The starting design was a 79-residue minibinder with two helices, both lying against the flagellar protein FlgN from a Marinimicrobia bacterium. All structures here were computed, so every effect on binding is a prediction rather than a measurement.

Target sequence: MGNYALTKFDDLCDTLNLELQFYEELIIAMKHKQNSIVQGNKEKIKEAIYQEREASQNILKQMEVRNELARLISTKTESQNGKNTLLRLIQKADEKSKIKLMEIRRKMHLSVIEIDKLNSENKYLLSASIVHVKDLVKVFLTAGEGSHFHYGINGSMKNGQKDNRVLDFRI

Starting binder: MLSDDDRRLYRIFILNLQEPDSWLLDFFDIEEKFMKKLSEFKKKSKKSGSDSGTKKKIKKIARKFLRLLEKILEKFARR

Here is the predicted structure of the unmutated complex.
């Protein structure tokens, strides 16, 4: 194996490890968002949105870096056929690099599954919170004046306590 | 050149960066505006007492807020 080939696969390991680090940062931000939605904490939800955006942008950048490096390792025929998957790229590596790259790939796949799961959970929780606010406004419009309402973004999570952080309908 | 995982991430990022994150920020802006108007109406009601014109204005704002929430949920559900 030539020095250029070993250097390119070492670069691929470094690139994928950095990409994996950003996947893990996105997971942390998504968990922060989920906790903040459950707490009904508007400021923490905003903070988590910005953390998600930053991690997502970094992942997109690293995907481009990885794709460029994959192009440099690939033959012209492989690139033109559009069959340059990470797995095929790893199979070109020496045995030592292949072991490292396969482990990083496994961790990246598990992270994508977790990201997908958290995305679905947060979407559901946020929708449920918005539905609760919608229903409270509907009750206000139909129940008439003088009714006292308290509703927070996650008011159903704390039954019997005042946890309305956004709305207080006392008219 | 995209793997199945890459395609899944692109779909998530488009949905998060263009719709869900935008919806969260819009929701907070709408909520803040609504609470501000309610606070303003509560102050006016205290000074001059409760009247039907003030209550009608509050209901009109609440209906606008409701329509906006429904539009947000519709777009969110389609994604």
């Amino acid at each position: 194996m030539g020095n250029y080939a070993l250097t390119k696969f070492d670069d691929l390991c470094d690139t994928l490890n950095l990409e994996l680090q950003f996947y893990e940062e996105l997971i942390i931000a998504m968990k922060h968002k989920q906790n903040s939605i459950v707490q009904g904490n508007k400021e923490k939800i905003k903070e988590a949105i910005y953390q998600e955006r930053e991690a997502s942008q970094n992942i997109l950048k690293q995907m481009e870096v990885r794709n460029e490096l994959a192009r440099l390792i690939s033959t012209k025929t492989e690139s033109q056929n559009g069959k340059n998957t990470l797995l095929r790229l790893i199979q070109k590596a020496d045995e030592k690099s292949k072991i490292k790259l396969m482990e990083i790939r496994r961790k990246m796949h598990l992270s994508v599954i977790e990201i997908d799961k958290l995305n679905s959970e947060n979407k559901y929780l946020l929708s449920a919170s918005i539905v609760h606010v919608k229903d409270l406004v509907k009750v206000f419009l139909t129940a008439g004046e003088g009714s006292h309402f308290h509703y927070g973004i996650n008011g159903s999570m704390k039954n019997g306590q005042k946890d309305n952080r956004v709305l207080d309908f006392r008219i | 050149m995209l793997s199945d995982d890459d395609r899944r991430l692109y779909r998530i990022f488009i949905l998060n960066l263009q719709e869900p994150d935008s919806w969260l920020l819009d929701f907070f802006d709408i909520e803040e505006k609504f609470m501000k108007k309610l606070s303003e109406f509560k102050k006016k009601s205290k000074k001059s007492g409760s009247d039907s014109g003030t209550k009608k204005k509050i209901k009109k704002i609440a209906r606008k807020f409701l329509r906006l929430l429904e539009k947000i949920l519709e777009k969110f559900a389609r994604r």

The binder's first helix set Phe13 against target Leu26 and Phe28 against target Ile45, while Asp6 and Asp21 formed salt bridges to target Arg66 and Lys33. Its second helix laid a largely hydrophobic face along the target from Lys123 to Leu141.

The first design carried Met35Leu/Leu38Ile, at first-helix positions that rested on target loop residues Leu167 and Phe169, respectively. In this variant the predicted interaction was preserved, and the starting design remained the parent sequence. Both contacts survived, and Leu35 also reached target Tyr151, suggesting that this patch tolerated different hydrophobic shapes.

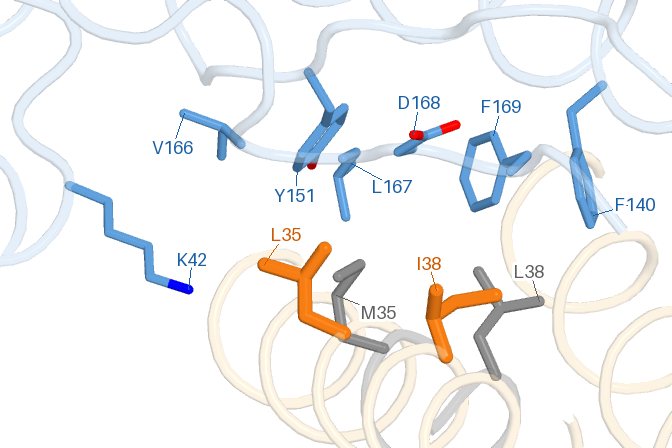
Met35Leu/Leu38Ile near target Tyr151, Leu167 and Phe169, with old side chains gray, new ones orange and target residues blue. Throughout, dashed lines are the polar contacts of just the one model drawn; the text follows the consensus of the predictions, so the two can differ.

Next came Leu17Ile/Met35Leu; in the first helix, Leu17 had leaned on target Arg53 and Met35 on target Leu167. The pair seemed to help predicted binding and became the parent sequence. Ile17 only grazed target Leu26 and Ser56, and Leu35 had no consistent partner, so the contacts did not explain the gain.

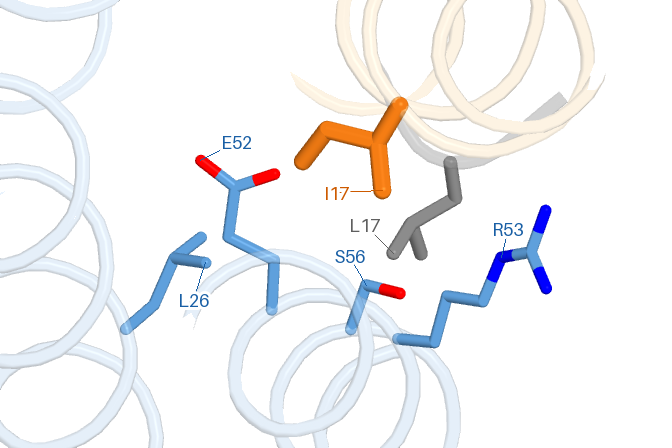
Leu17Ile near target Leu26, Arg53 and Ser56, with the old binder overlaid on the new pose.

Pro20Ile replaced a first-helix proline that had no stable contact with the target. With it in place, predicted binding was far stronger, and it was carried forward. The binder shifted: Ile20 met target Lys123, Ile14 reached target Ser56, and Ile17 settled on target Met30. Proline lacks the amide hydrogen that a helix uses, so a more regular backbone may have mattered alongside the new packing.

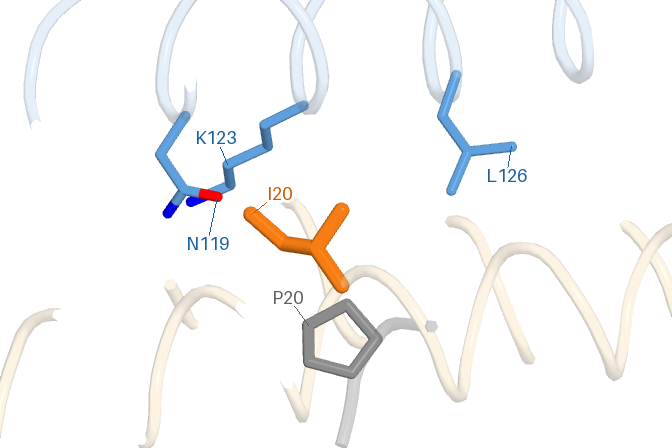
Pro20Ile beside target Asn119, Lys123 and Leu126.

Asp51Leu changed a second-helix residue with no lasting target contact. I'd call it neutral for predicted binding, and it was not kept. The leucine found no partner either, which probably explains the indifference.

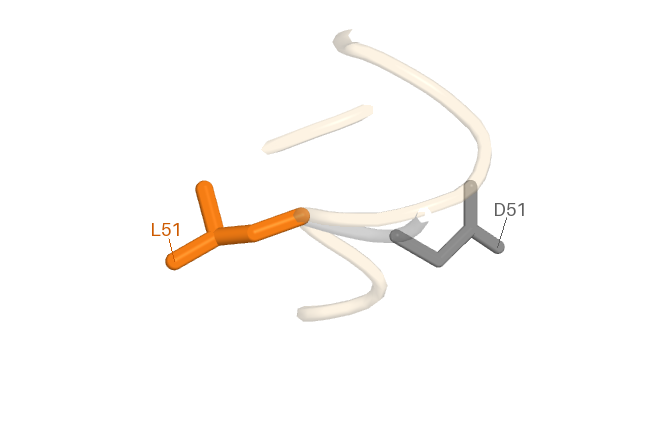
Asp51Leu, with no target residue near enough to draw.

Leu24Ala shortened a first-helix side chain that touched target Ile37, Ile45 and Leu126. The modelled interaction was strengthened, and this became the parent sequence. Ala24 retained only target Leu126, but Phe28 gained target Lys46 and Phe34 gained target Phe169. My inference is that less bulk let the rest of the helix seat better.

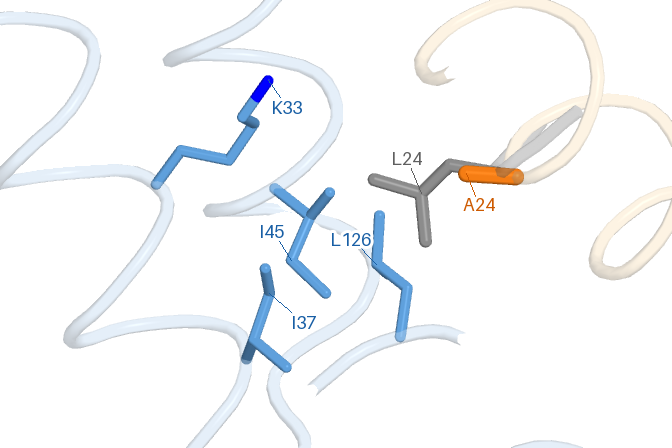
Leu24Ala among target Ile37, Ile45 and Leu126.

Ile20Gln/Asp21Leu altered two neighbours: Ile20 lay on target Lys123, while Asp21 paired with target Lys33, touched target Ile49 and sat near the like charge of target Glu52. The combination appeared to hurt predicted binding and was dropped. In a shifted pose, Gln20 hydrogen-bonded to target Lys33 and Asn119, and Leu21 contacted target Ile49 and Tyr50. Those gains may not have repaid the loss of the salt bridge and of Ile17's packing on target Met30.

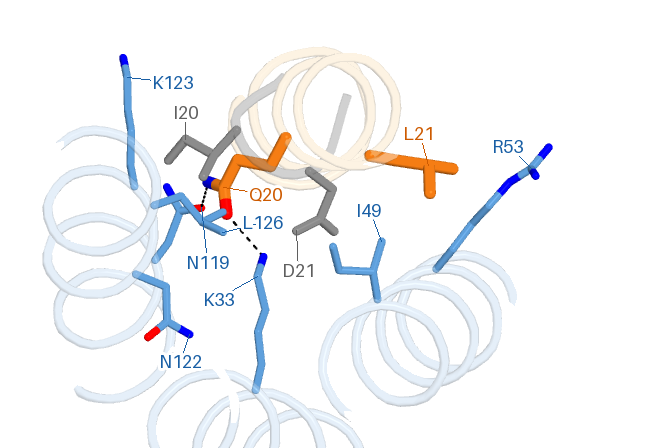
Ile20Gln/Asp21Leu with target Lys33, Ile49, Asn119 and Lys123.

Asp21Thr/Phe27Leu replaced the same aspartate and a first-helix ring lying across target Ile130 and Val133. With both in place, computed binding was far weaker than for the parent sequence, which stood. Thr21 hydrogen-bonded to target Glu52 but could not form the salt bridge, and Leu27 no longer reached target Val133. Either loss could have been responsible.

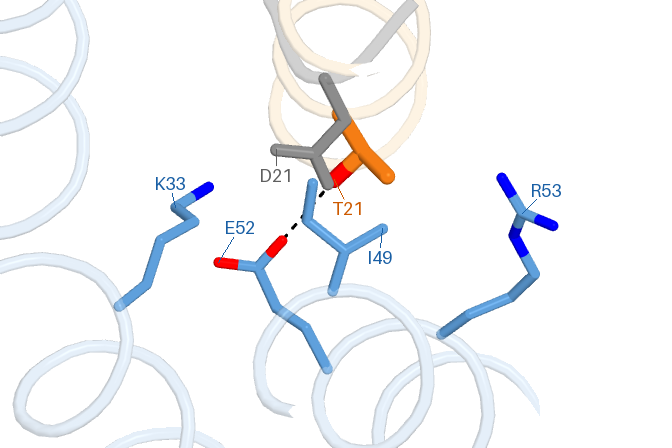
Asp21Thr near target Lys33, Ile49 and Glu52.

Ala24Leu/Arg79Val restored leucine where alanine touched target Leu126, and replaced the terminal arginine that brushed target Lys123. I'd count it a loss for predicted binding, and it was set aside. Val79 rested on target Lys123 and Leu24 regained target Ile37 and Ile45, but Phe28 and Phe34 lost the contacts they had gained with alanine. That fitted a preference for a small residue at binder position 24, though the valine may have contributed.

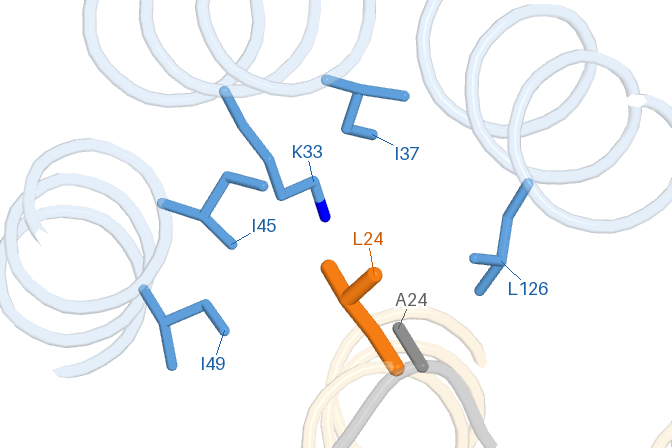
Ala24Leu among target Ile37, Ile45 and Leu126.

In Leu2Phe/Lys42Val, the old leucine in the N-terminal loop had skimmed target Met63 and Asn67, and the first-helix lysine had hydrogen-bonded to the backbone of target Arg170. The predicted interaction was preserved, leaving the parent sequence unchanged. Phe2 lay against target Arg66, Ala70, Leu86 and Leu89, while Val42 had no regular partner. The effects either cancelled or were both small.

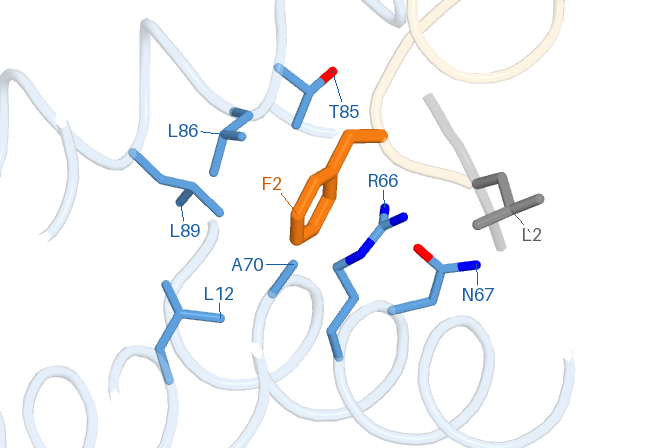
Leu2Phe near target Arg66, Ala70, Leu86 and Leu89, with the old binder overlaid.

Ser3Leu changed the adjacent loop residue, which had only grazed target Asn84. It seemed not to matter for predicted binding and was not retained. Leu3 reached target Met108, but a contact from a presumably mobile terminus may be worth little.

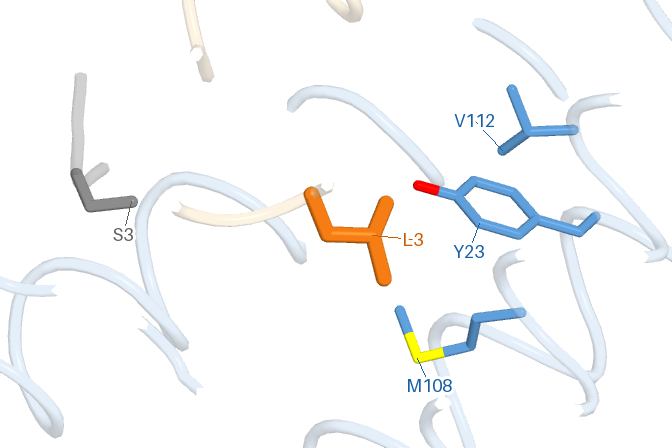
Ser3Leu near target Tyr23, Met108 and Val112, with the old binder overlaid.

Glu31Ala/Arg78Ile removed a first-helix glutamate in slight contact with target Val133 and a tail arginine whose backbone hydrogen-bonded to target Lys123. With these in place, modelled binding was weaker, so the parent sequence stayed. Ala31 touched target Leu167, Ile78 lost its hold on the target, and Phe28 exchanged target Lys46 for other partners. The missing hydrogen bond or the rearranged packing could account for the drop.

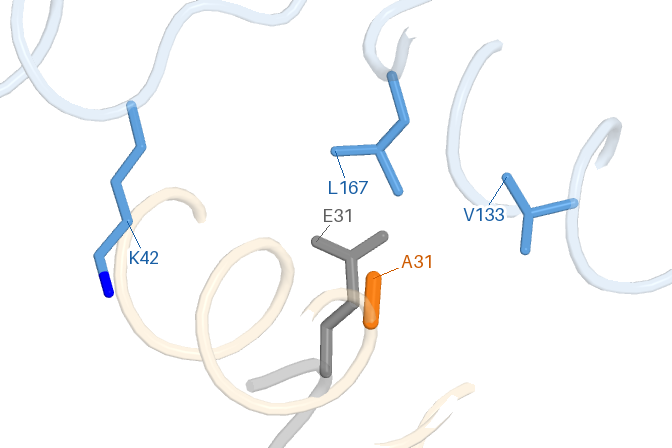
Glu31Ala with target Lys42, Val133 and Leu167.

Leu2Phe then appeared alone, replacing the light touch on target Met63 and Asn67. I'd call it neutral for predicted binding, and it was left behind. This time the ring found target Leu86 and Met108; its changing partners suggested that it had no well-defined pocket.

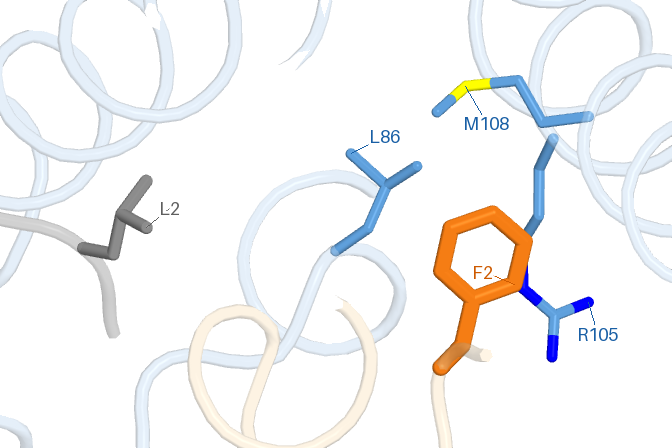
Leu2Phe near target Leu86, Arg105 and Met108, with the old binder overlaid.

Phe13Ile/Leu73Phe involved both helices: Phe13 had sat on target Leu26 and Ile115, and Leu73 on target Ser127, Ile130, Val131 and Lys134. The computed interaction was weakened, and the pair was discarded. Ile13 scarcely reached target Val112 and Ile115, while Phe73 lost target Lys134. Both probably fitted less well, although their effects could not be separated.

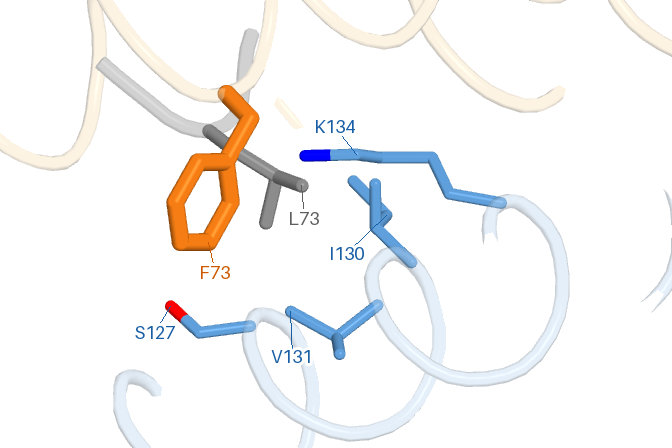
Leu73Phe against target Ser127, Ile130, Val131 and Lys134.

Met1Leu/Arg63Thr changed the first residue, loosely touching target Asn67 and Arg71, and a second-helix arginine resting on target Leu141. It seemed to make no difference to predicted binding and was not adopted. Leu1 brushed target Asn67 and Thr63 only just reached target Leu141, suggesting that neither position bore much load.

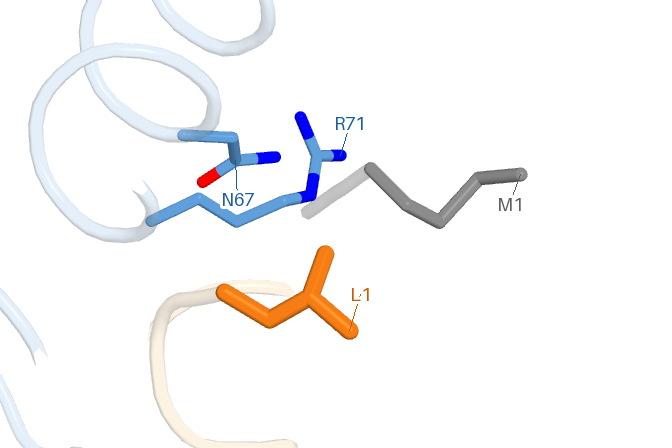
Met1Leu near target Asn67 and Arg71, with the old binder overlaid.

Asp51Leu came up again, at the aspartate that lacked a stable partner. With it in place, predicted binding was about the same as for the parent sequence, which was retained. Leu51 now touched target Ile171, but that contact had been absent from the earlier model and was probably marginal.

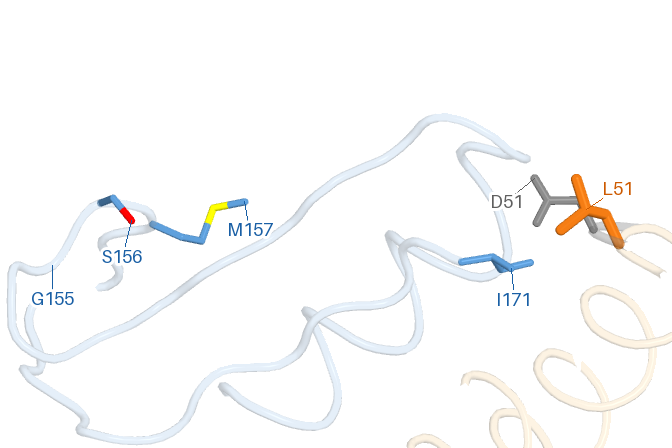
Asp51Leu near target Met157 and Ile171.

The best design overall was the one produced by Leu24Ala, carrying Leu17Ile/Pro20Ile/Leu24Ala/Met35Leu. It was predicted to bind far better than the start, with a confidently modelled interface.

Final binder: MLSDDDRRLYRIFILNIQEIDSWALDFFDIEEKFLKKLSEFKKKSKKSGSDSGTKKKIKKIARKFLRLLEKILEKFARR

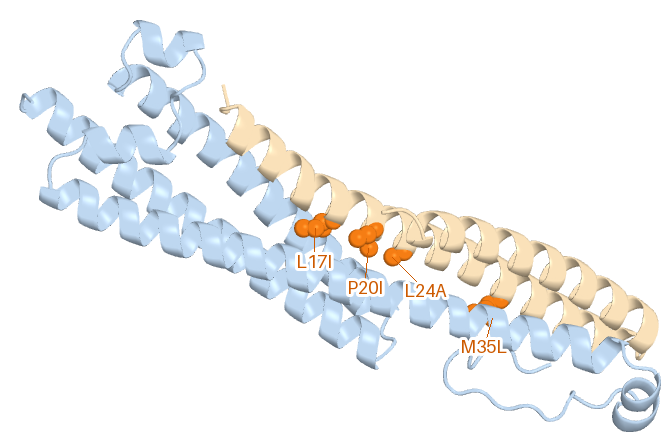
The final complex, with the target pale blue, the binder pale orange and the substituted side chains as orange spheres.

The predictions favored a long hydrophobic face spread over both helices. On the first, that meant aromatic rings at 13, 27 and 28 against target Leu26, Val133 and Ile45, respectively, isoleucines at 17 and 20 against target Met30 and Lys123, and a small alanine at 24 against target Leu126. Asp6 and Asp21 supplied salt bridges to target Arg66 and Lys33. On the second, Ile58, Ala62, Phe65, Leu66, Leu69, Leu73 and Phe76 covered the target from Lys123 to Leu141.

The clearest things to avoid in the binder were proline at 20 and leucine's bulk at 24. Designs replacing Phe13, Asp21, Phe27, Glu31, Leu73 or Arg78 also fared worse, though always with a second substitution present. Extra hydrophobic bulk at the binder's N-terminus or position 51 brought no predicted benefit.